# Fitting an antibody to a DUF1893 protein

How does an antibody grip a surface where greasy side chains lie beside charged ones? Covering hydrophobic groups is generally favorable, but burying a charge without a partner is costly. The target here, a DUF1893 domain-containing protein from Bacteroidia, poses this problem across a patch of helices and loops. All structures and shifts in binding below are computed, not measured.

Target sequence: MDELIRLLHEGGYSCVIRKEEIRTFTQRGVADLYDLLNQHPAFLHGAQVADKVVGKAAAALMVLGGVREVYTDIISEPALAVLHKANIRVECVQIVSRIWNRNRTGWCPLETLCYELESPEAMYPVIQNFVERMRSFGS

Starting antibody Fv: VH: EVQLVESGAEVKKPGSSVKVSCKASGYNFSKSIMHWVRQAPGQGLEWMGGIIPGYGSPYYAQKFQGRVTITADESTSTAYMELSSLRSEDTAVYYCARRSKDTFFAFGVWGQGTTVTVSS VL: QSALTQPASVSGSLGQSVTISCTGTSSDSEVFLQFSWYQQHPGKAPNLMIYEDKPSSGVSNRFSGSKSGNTASLTISGLQAEDEADYYCSSLTVSLVYVFGGGTKLTVL

In silico complex, binder last:
């Protein structure tokens, strides 16, 4: 895990994931986790993830992917609860009540849409609809 | 059993304010979004806004921004909607509503409605 | 003016089927996540009938929903007298805005 954390911070990545190999990501949001879950699920299963910001939707995708261990700089309380319920090992620097939008002026859409949903299985179709709809109209 | 019980009917003069209460029971009030929807006589349904009680953070439909204040009291499991600068077109039934567990974003639970009449 | 368009009225005979349409207007700010349908009898609060293509708890299987793009449909089969009511479609946008259609009055002949 320490190597992934170092890559995350020194390399300027948003997310670093290790299974047999290390993959790095620079995009914000959940799109990379969503694509990995759908296109490369075997890579996520049992993987270690180092991520800068984990909200409830990202946590749900990590659970569905069978991720073993997560480090994050910032995690929301709802996201931490999702990971703990799934018995995923979590190390975090800061816990916040919620993930803010990019401008920090209000609610993050995915954090709000998932707020009332209890299970990763219930969150998945919401996350899918959001990601696919936003791709059709741009971000 | 999940229940939403609203305050009684009100008659108001133009230019005044009204505050409708919605007492919730049977679920975790702090972790569920409470919504407000109104219906003018002979008209359709209109969403006004909502609040996450645990955060105390409301959000409003643009039409009502500046006139509506939505609040929640976790200690009494009660949400409030206050509408200011009342006009005759604000005459309506005001509902509180929330989703049911398995309905995604659809409102499966409704209050009985509060009739607000604005007249001189 | 609502971003969801419904016919003002529809009618059908006892035992037949009717379909009520609900079409979202296209714009950059109005990406619709899901559709739902409410039944309202006079003097009563709305009652959730359909969310997406699924009936709400306790709702008869005579009620069914479908969606294609930004158009949702409610179908009521085997019409009964008690089905005479107002019907509203609703959706949630990616901007966290809830919208309702203007409503459709169903008359059972």
């Amino acid at each position: 895990m320490d190597e992934l954390i170092r890559l995350l911070h020194e390399g300027g990545y948003s997310c670093v994931i290790r299974k047999e190999e290390i993959r790095t990501f620079t995009q914000r949001g959940v799109a990379d986790l969503y694509d990995l879950l759908n296109q490369h699920p075997a890579f996520l299963h049992g993987a270690q993830v180092a991520d800068k910001v984990v909200g409830k939707a990202a946590a749900a995708l990590m659970v569905l992917g069978g991720v073993r261990e997560v480090y994050t700089d910032i995690i929301s309380e709802p996201a931490l609860a999702v990971l703990h319920k799934a018995n995923i090992r979590v190390e975090c620097v800061q816990i916040v009540s919620r993930i803010w939008n990019r401008n920090r002026t209000g609610w993050c859409p995915l954090e709000t849409l998932c707020y009332e949903l209890e299970s990763p299985e219930a969150m998945y179709p919401v996350i899918q609809n959001f990601v696919e709809r936003m791709r059709s109209f741009g971000s | 059993e999940v229940q939403l019980v609203e305050s009684g009917a009100e008659v108001k003069k133009p230019g005044s304010s009204v505050k409708v209460s919605c007492k919730a029971s049977g679920y975790n009030f702090s972790k569920s979004i409470m919504h407000w929807v109104r219906q003018a006589p002979g008209q359709g349904l209109e969403w006004m806004g909502g609040i996450i009680p645990g955060y105390g953070s409301p959000y409003y439909a643009q039409k009502f921004q500046g006139r509506v204040t939505i609040t929640a009291d976790e200690s009494t499991s009660t949400a409030y909607m206050e509408l200011s600068s009342l006009r005759s077109e604000d005459t309506a039934v005001y509902y509180c509503a929330r989703r049911s567990k398995d309905t995604f974003f659809a409102f499966g639970v409704w209050g009985q409605g509060t009739t607000v009449t604005v007249s001189s | 003016q609502s971003a969801l368009t419904q016919p003002a009225s529809v009618s059908g005979s006892l035992g037949q089927s009717v379909t009520i349409s609900c079409t979202g207007t296209s714009s950059d700010s109005e990406v619709f996540l899901q559709f739902s349908w409410y039944q309202q009898h006079p003097g009563k609060a709305p009652n959730l009938m359909i969310y997406e293509d699924k009936p709400s708890s306790g709702v008869s299987n005579r009620f069914s929903g479908s969606k294609s793009g930004n158009t949702a449909s409610l179908t009521i089969s085997g019409l009964q007298a008690e089905d005479e009511a107002d019907y509203y479609c609703s959706s949630l946008t990616v901007s966290l805005v809830y919208v309702f259609g203007g409503g459709t009055k169903l008359t059972v002949l």

H: and L: mark the antibody's heavy and light chains, and residues without a prefix belong to the target. Numbering runs sequentially along each chain. Each mutant is compared with its parent, the best design so far.

## H:S32D and H:R99G

What happens to binding if we go with H:S32D and H:R99G?

Result: Predicted binding gets far weaker. In the parent, H:Ser32 in CDR-H1 hydrogen-bonds to Glu116, while H:Arg99 in CDR-H3 rests against that glutamate and bonds to its backbone. The mutant cannot be placed reliably. Adding a negative charge and removing a positive one beside a glutamate is plausibly harmful, but neither change is tested alone.

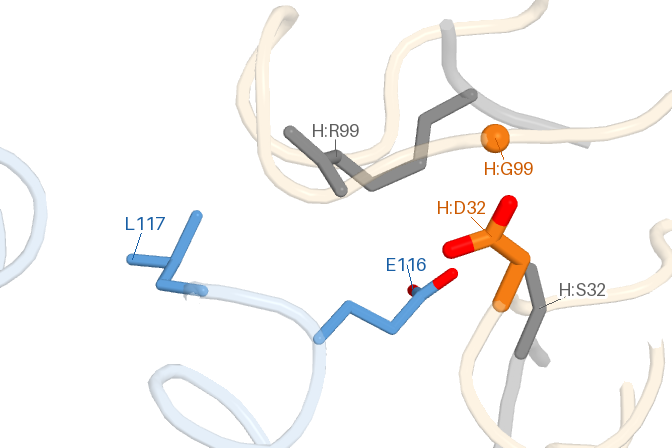
H:S32D and H:R99G overlaid on the parent's pose near Glu116 and Leu117, with old side chains gray, new ones orange and target residues blue. Dashes in these pictures mark polar contacts in a single prediction; the discussion ignores those that don't recur across predictions.

## H:S32Y

Can the H:S32Y mutant out-bind the parent?

Result: No, the prediction is roughly a tie. The tyrosine leans on Glu116 in place of serine's hydrogen bond, H:Arg99 gains a salt bridge to Glu116, and L:Leu33 meets Arg133. Gains and losses may cancel, and the parent stays.

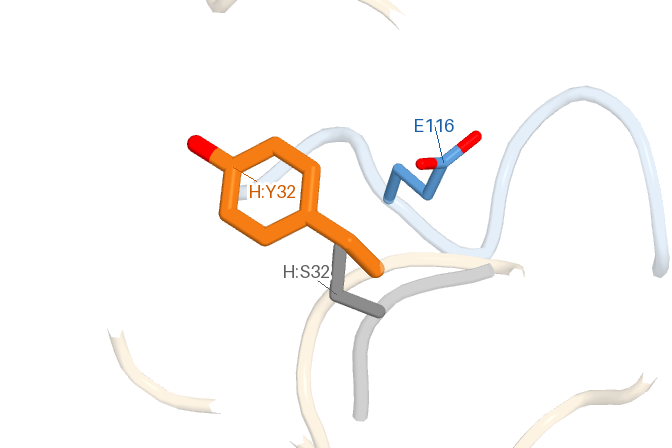
H:S32Y beside Glu116.

## H:R99I

What would you expect from H:R99I?

Result: Expect weaker binding. Isoleucine's side chain has neither a charge nor a hydrogen-bond donor to offer Glu116. That explanation is an inference, since the mutant's position on the target is uncertain.

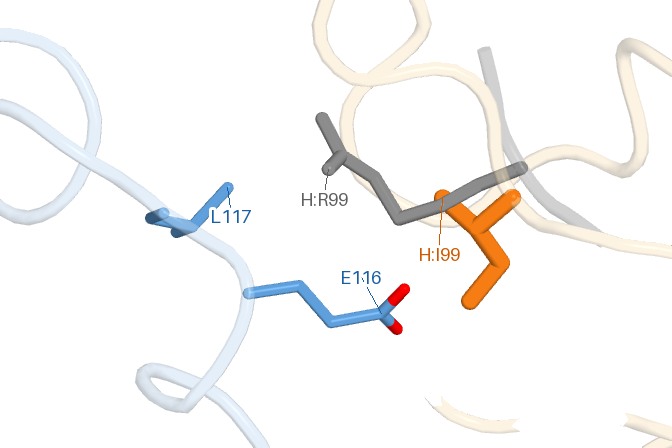
H:R99I overlaid on the parent's pose near Glu116 and Leu117.

## H:K31I

Does the H:K31I mutant lose affinity for the target?

Result: Yes, predicted affinity drops. H:Lys31 in CDR-H1 only grazes Tyr115 and Glu116, and the mutant yields no dependable structure, so contacts do not explain the loss. Lysine's charge may suit the nearby Glu116 and Glu118.

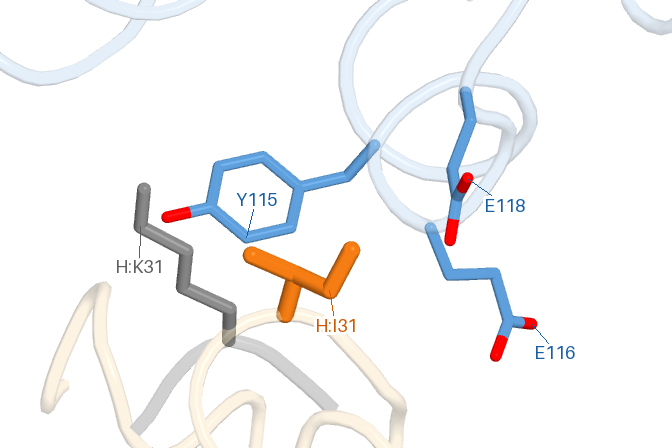
H:K31I with Tyr115, Glu116 and Glu118.

## H:R99N

What happens to binding with H:R99N?

Result: It is predicted to weaken, and no trustworthy pose emerges. Asparagine can donate hydrogen bonds, but it is neutral and probably too short to reproduce arginine's hold on Glu116.

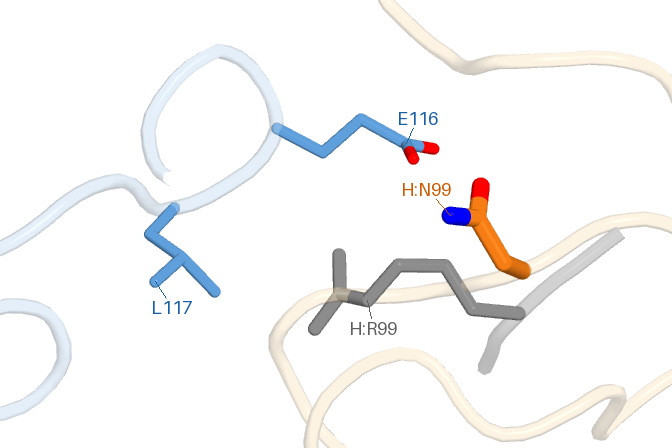
H:R99N superimposed on the parent's pose, with Glu116 and Leu117.

## H:R99Q

Can the longer amide of H:R99Q beat the parent?

Result: No, its predicted binding falls far short, again without a reliable pose. Neither amide nor isoleucine replaces arginine, which suggests that its charge, its reach or both matter near Glu116.

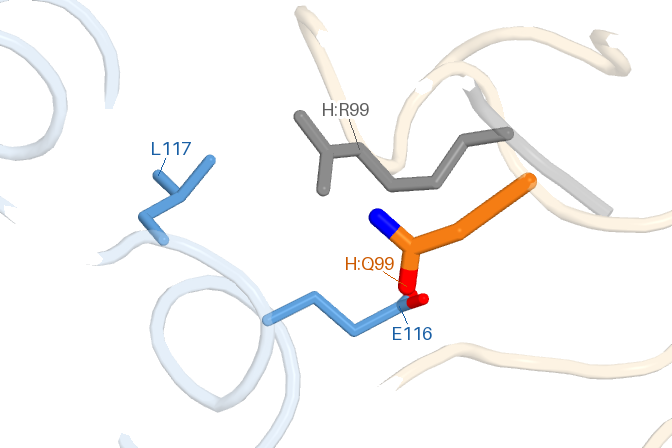
H:R99Q laid onto the parent's pose beside Glu116 and Leu117.

## H:S57R

What would you expect if H:S57R were applied to CDR-H2?

Result: Expect weaker binding, most likely. H:Ser57 hydrogen-bonds to the target's Arg98 and sits against Trp107. The mutant's geometry is unresolved, but an arginine could crowd this spot and repel Arg98.

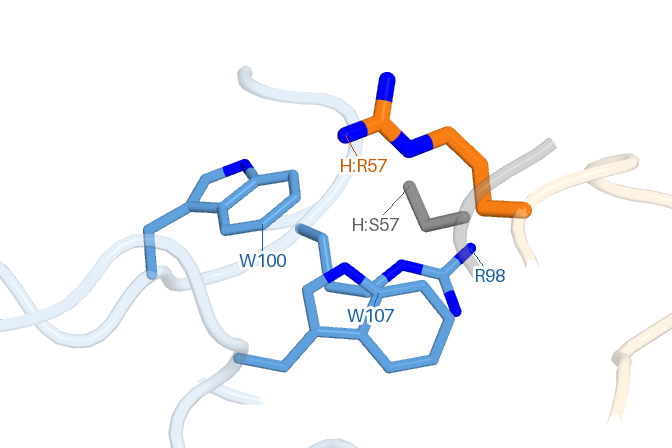
H:S57R near the target's Arg98, Trp100 and Trp107.

## H:F104I

Does H:F104I cost the antibody affinity?

Result: No, it gains predicted affinity and becomes the parent. H:Phe104 in CDR-H3 only brushes Pro125, whereas isoleucine nestles against Leu113, Leu117 and Val126. The smaller, branched side chain seems to fit this hydrophobic patch better. H:Phe105 and L:Leu33 both give up Leu113, and L:Leu33 picks up Arg133.

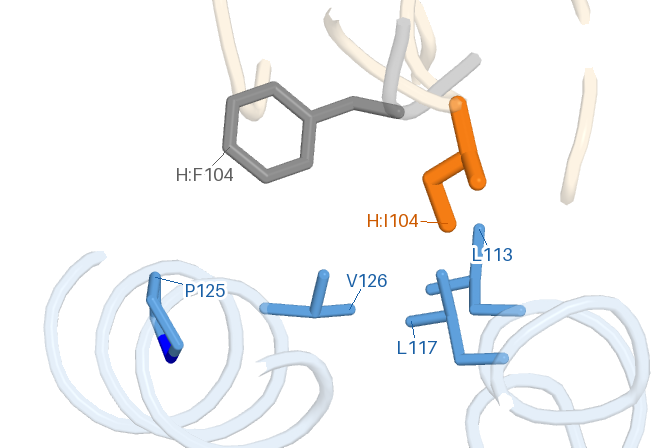
H:F104I among Leu113, Leu117, Pro125 and Val126.

## H:I52N and H:Y55W

What happens if we combine H:I52N and H:Y55W in CDR-H2?

Result: Computed binding gets far weaker. In the parent, H:Ile52 lies against Trp107 and Tyr115, while H:Tyr55 touches Arg98 and Tyr115 and hydrogen-bonds to the Ser97 backbone. The mutant has no convincing pose. Asparagine may suit the aromatic surface poorly, and tryptophan adds bulk while losing the hydroxyl, so either could be responsible.

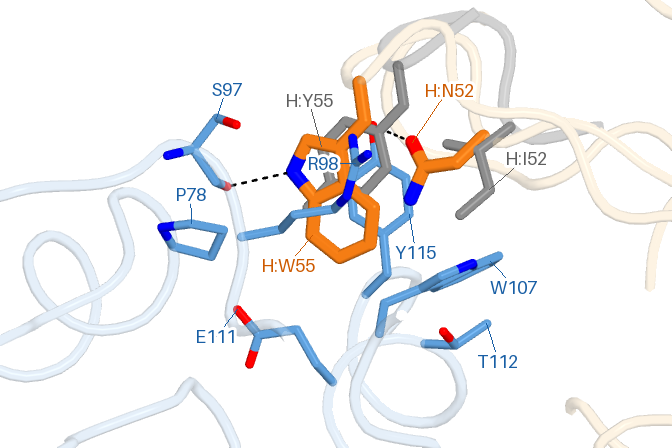
H:I52N and H:Y55W with target residues including Ser97, Arg98, Trp107 and Tyr115.

## H:S57T and L:F35E

Can a mutant carrying H:S57T and L:F35E out-bind the parent?

Result: Yes, it is predicted to, and both changes carry forward. Threonine keeps the hydrogen bond to the target's Arg98. In CDR-L1, L:Phe35 makes no lasting contact, whereas glutamate forms a salt bridge with Arg133. That pairing may help, though its share cannot be separated from threonine's.

Elsewhere, H:Lys31 settles against Tyr115 and Glu116, and the antibody's own H:Arg98 forms a salt bridge with Glu116. Hydrogen bonds from H:Ser30 to Tyr115 and H:Tyr55 to Ser97 drop out, as does the contact between H:Ile104 and Leu117.

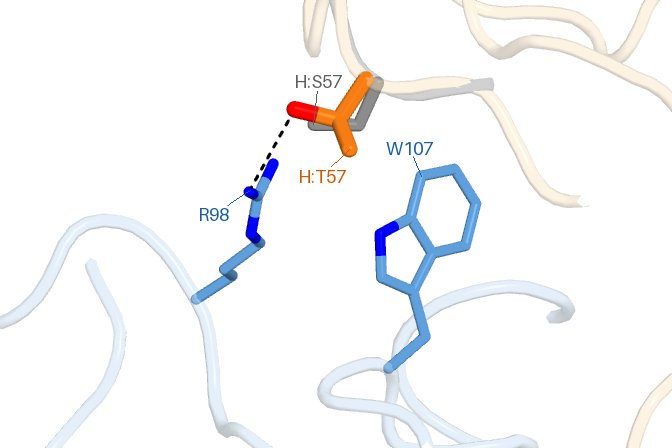
H:S57T beside the target's Arg98 and Trp107.

## H:P53I

What would you expect from H:P53I in CDR-H2?

Result: Expect stronger binding, probably, and this mutant becomes the parent. Proline has no consistent target contact and isoleucine only skims Tyr115, so the benefit looks indirect. Replacing a rigid proline may let neighboring loops adjust: H:Ser30 gains a backbone hydrogen bond to Tyr115, and H:Ile33 gains one to Glu116 while resting on Tyr115. In exchange, H:Lys31 leaves both residues and H:Ser32 loses its bond to Glu116.

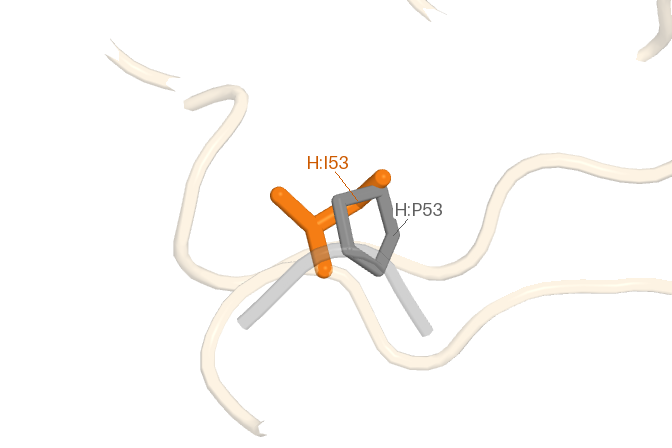
H:P53I, with no target residue close enough to draw.

## H:F105S

Does the H:F105S mutant lose affinity?

Result: Yes, modelled affinity is lost. H:Phe105 in CDR-H3 covers Val126 and Asn129, while serine, presumably too small, keeps no stable contact. H:Ile104 reaches Asn129 but leaves Leu117, and packing by H:Ile52 on Thr112 and H:Arg99 on Glu116 disappears.

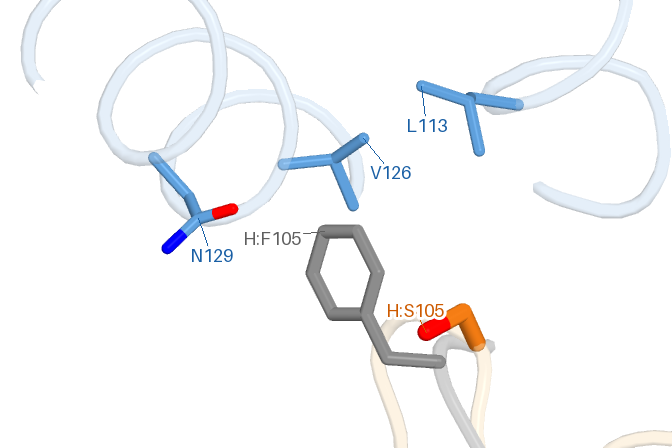
H:F105S near Leu113, Val126 and Asn129.

## H:I104Y

What happens to binding if we choose H:I104Y?

Result: It gets weaker in the prediction. Tyrosine lies on Pro125 instead of Leu113, Leu117 and Val126, echoing phenylalanine and suggesting that aromatic rings fit poorly here. Among other shifts, H:Phe105 returns to Leu113 and H:Lys31 loses a salt bridge with Glu118.

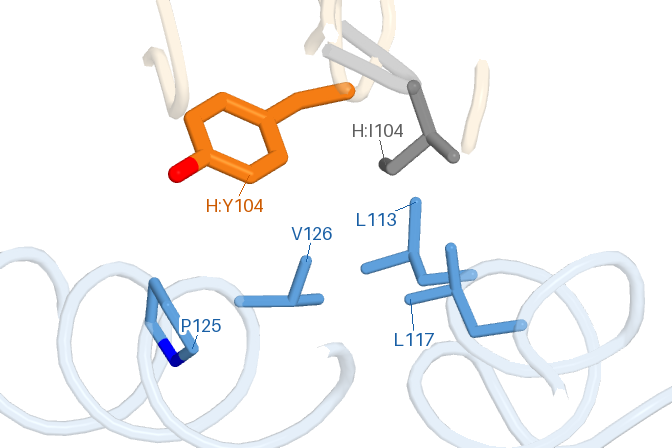
H:I104Y with Leu113, Leu117, Pro125 and Val126.

## H:T57N and L:Q34W

Can H:T57N together with L:Q34W outdo the parent?

Result: No, predicted binding falls short. H:Asn57 hydrogen-bonds to the target's Arg98, which threonine hardly reaches in this parent. In CDR-L1, L:Trp34 presses against Asn129 in place of glutamine's backbone hydrogen bond, and L:Leu33 gains such a bond to Asn129. These contacts do not explain the loss or show which change causes it.

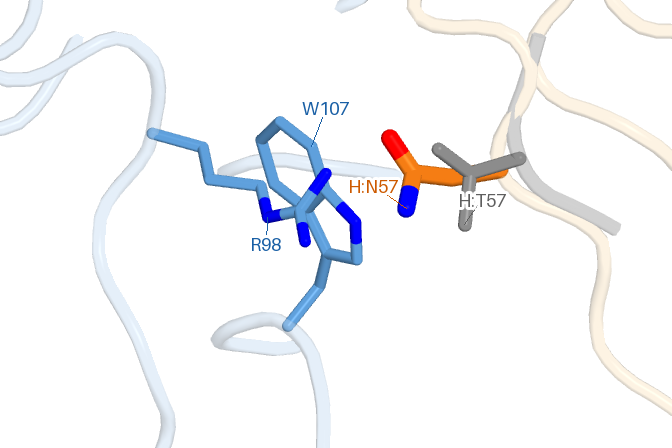
H:T57N next to the target's Arg98 and Trp107.

## What this target wants

The best design in the series carries H:P53I, H:S57T, H:F104I and L:F35E. It has a confidently modelled interface and is predicted to bind far better than the start.

Final sequence: VH: EVQLVESGAEVKKPGSSVKVSCKASGYNFSKSIMHWVRQAPGQGLEWMGGIIIGYGTPYYAQKFQGRVTITADESTSTAYMELSSLRSEDTAVYYCARRSKDTIFAFGVWGQGTTVTVSS VL: QSALTQPASVSGSLGQSVTISCTGTSSDSEVFLQESWYQQHPGKAPNLMIYEDKPSSGVSNRFSGSKSGNTASLTISGLQAEDEADYYCSSLTVSLVYVFGGGTKLTVL

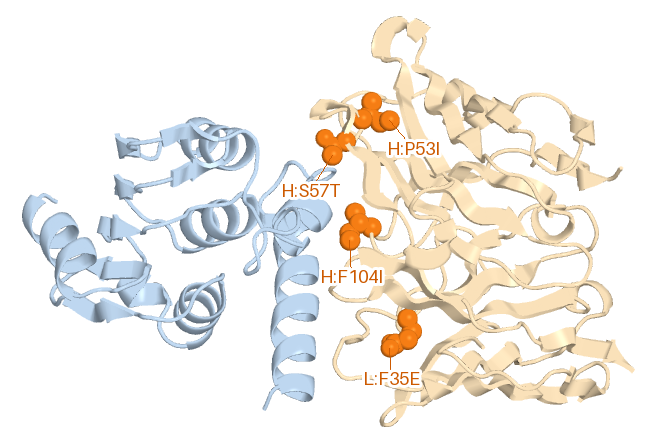
The whole final complex, with the target pale blue, the antibody pale orange and side chains that differ from the start as orange spheres.

The predictions favor hydrophobic cover for the helices: branched H:Ile104 on Leu113, Leu117 and Val126, with the large H:Phe105 alongside. L:Val31, L:Leu33, L:Val94 and L:Leu96 extend that cover, though none is varied here. Around Trp107 and Tyr115, they favor keeping hydrophobic H:Ile52 and aromatic H:Tyr55 as a pair, with isoleucine over proline at H:53.

They also favor complementary charges: H:Arg99 and H:Lys31 near Glu116 and Glu118, and L:Glu35 facing Arg133, a change tested only together with the small, polar H:Thr57. The choices to avoid are neutral replacements for H:Arg99, isoleucine at H:31, arginine at H:57, an aromatic ring at H:104 and a small polar residue at H:105.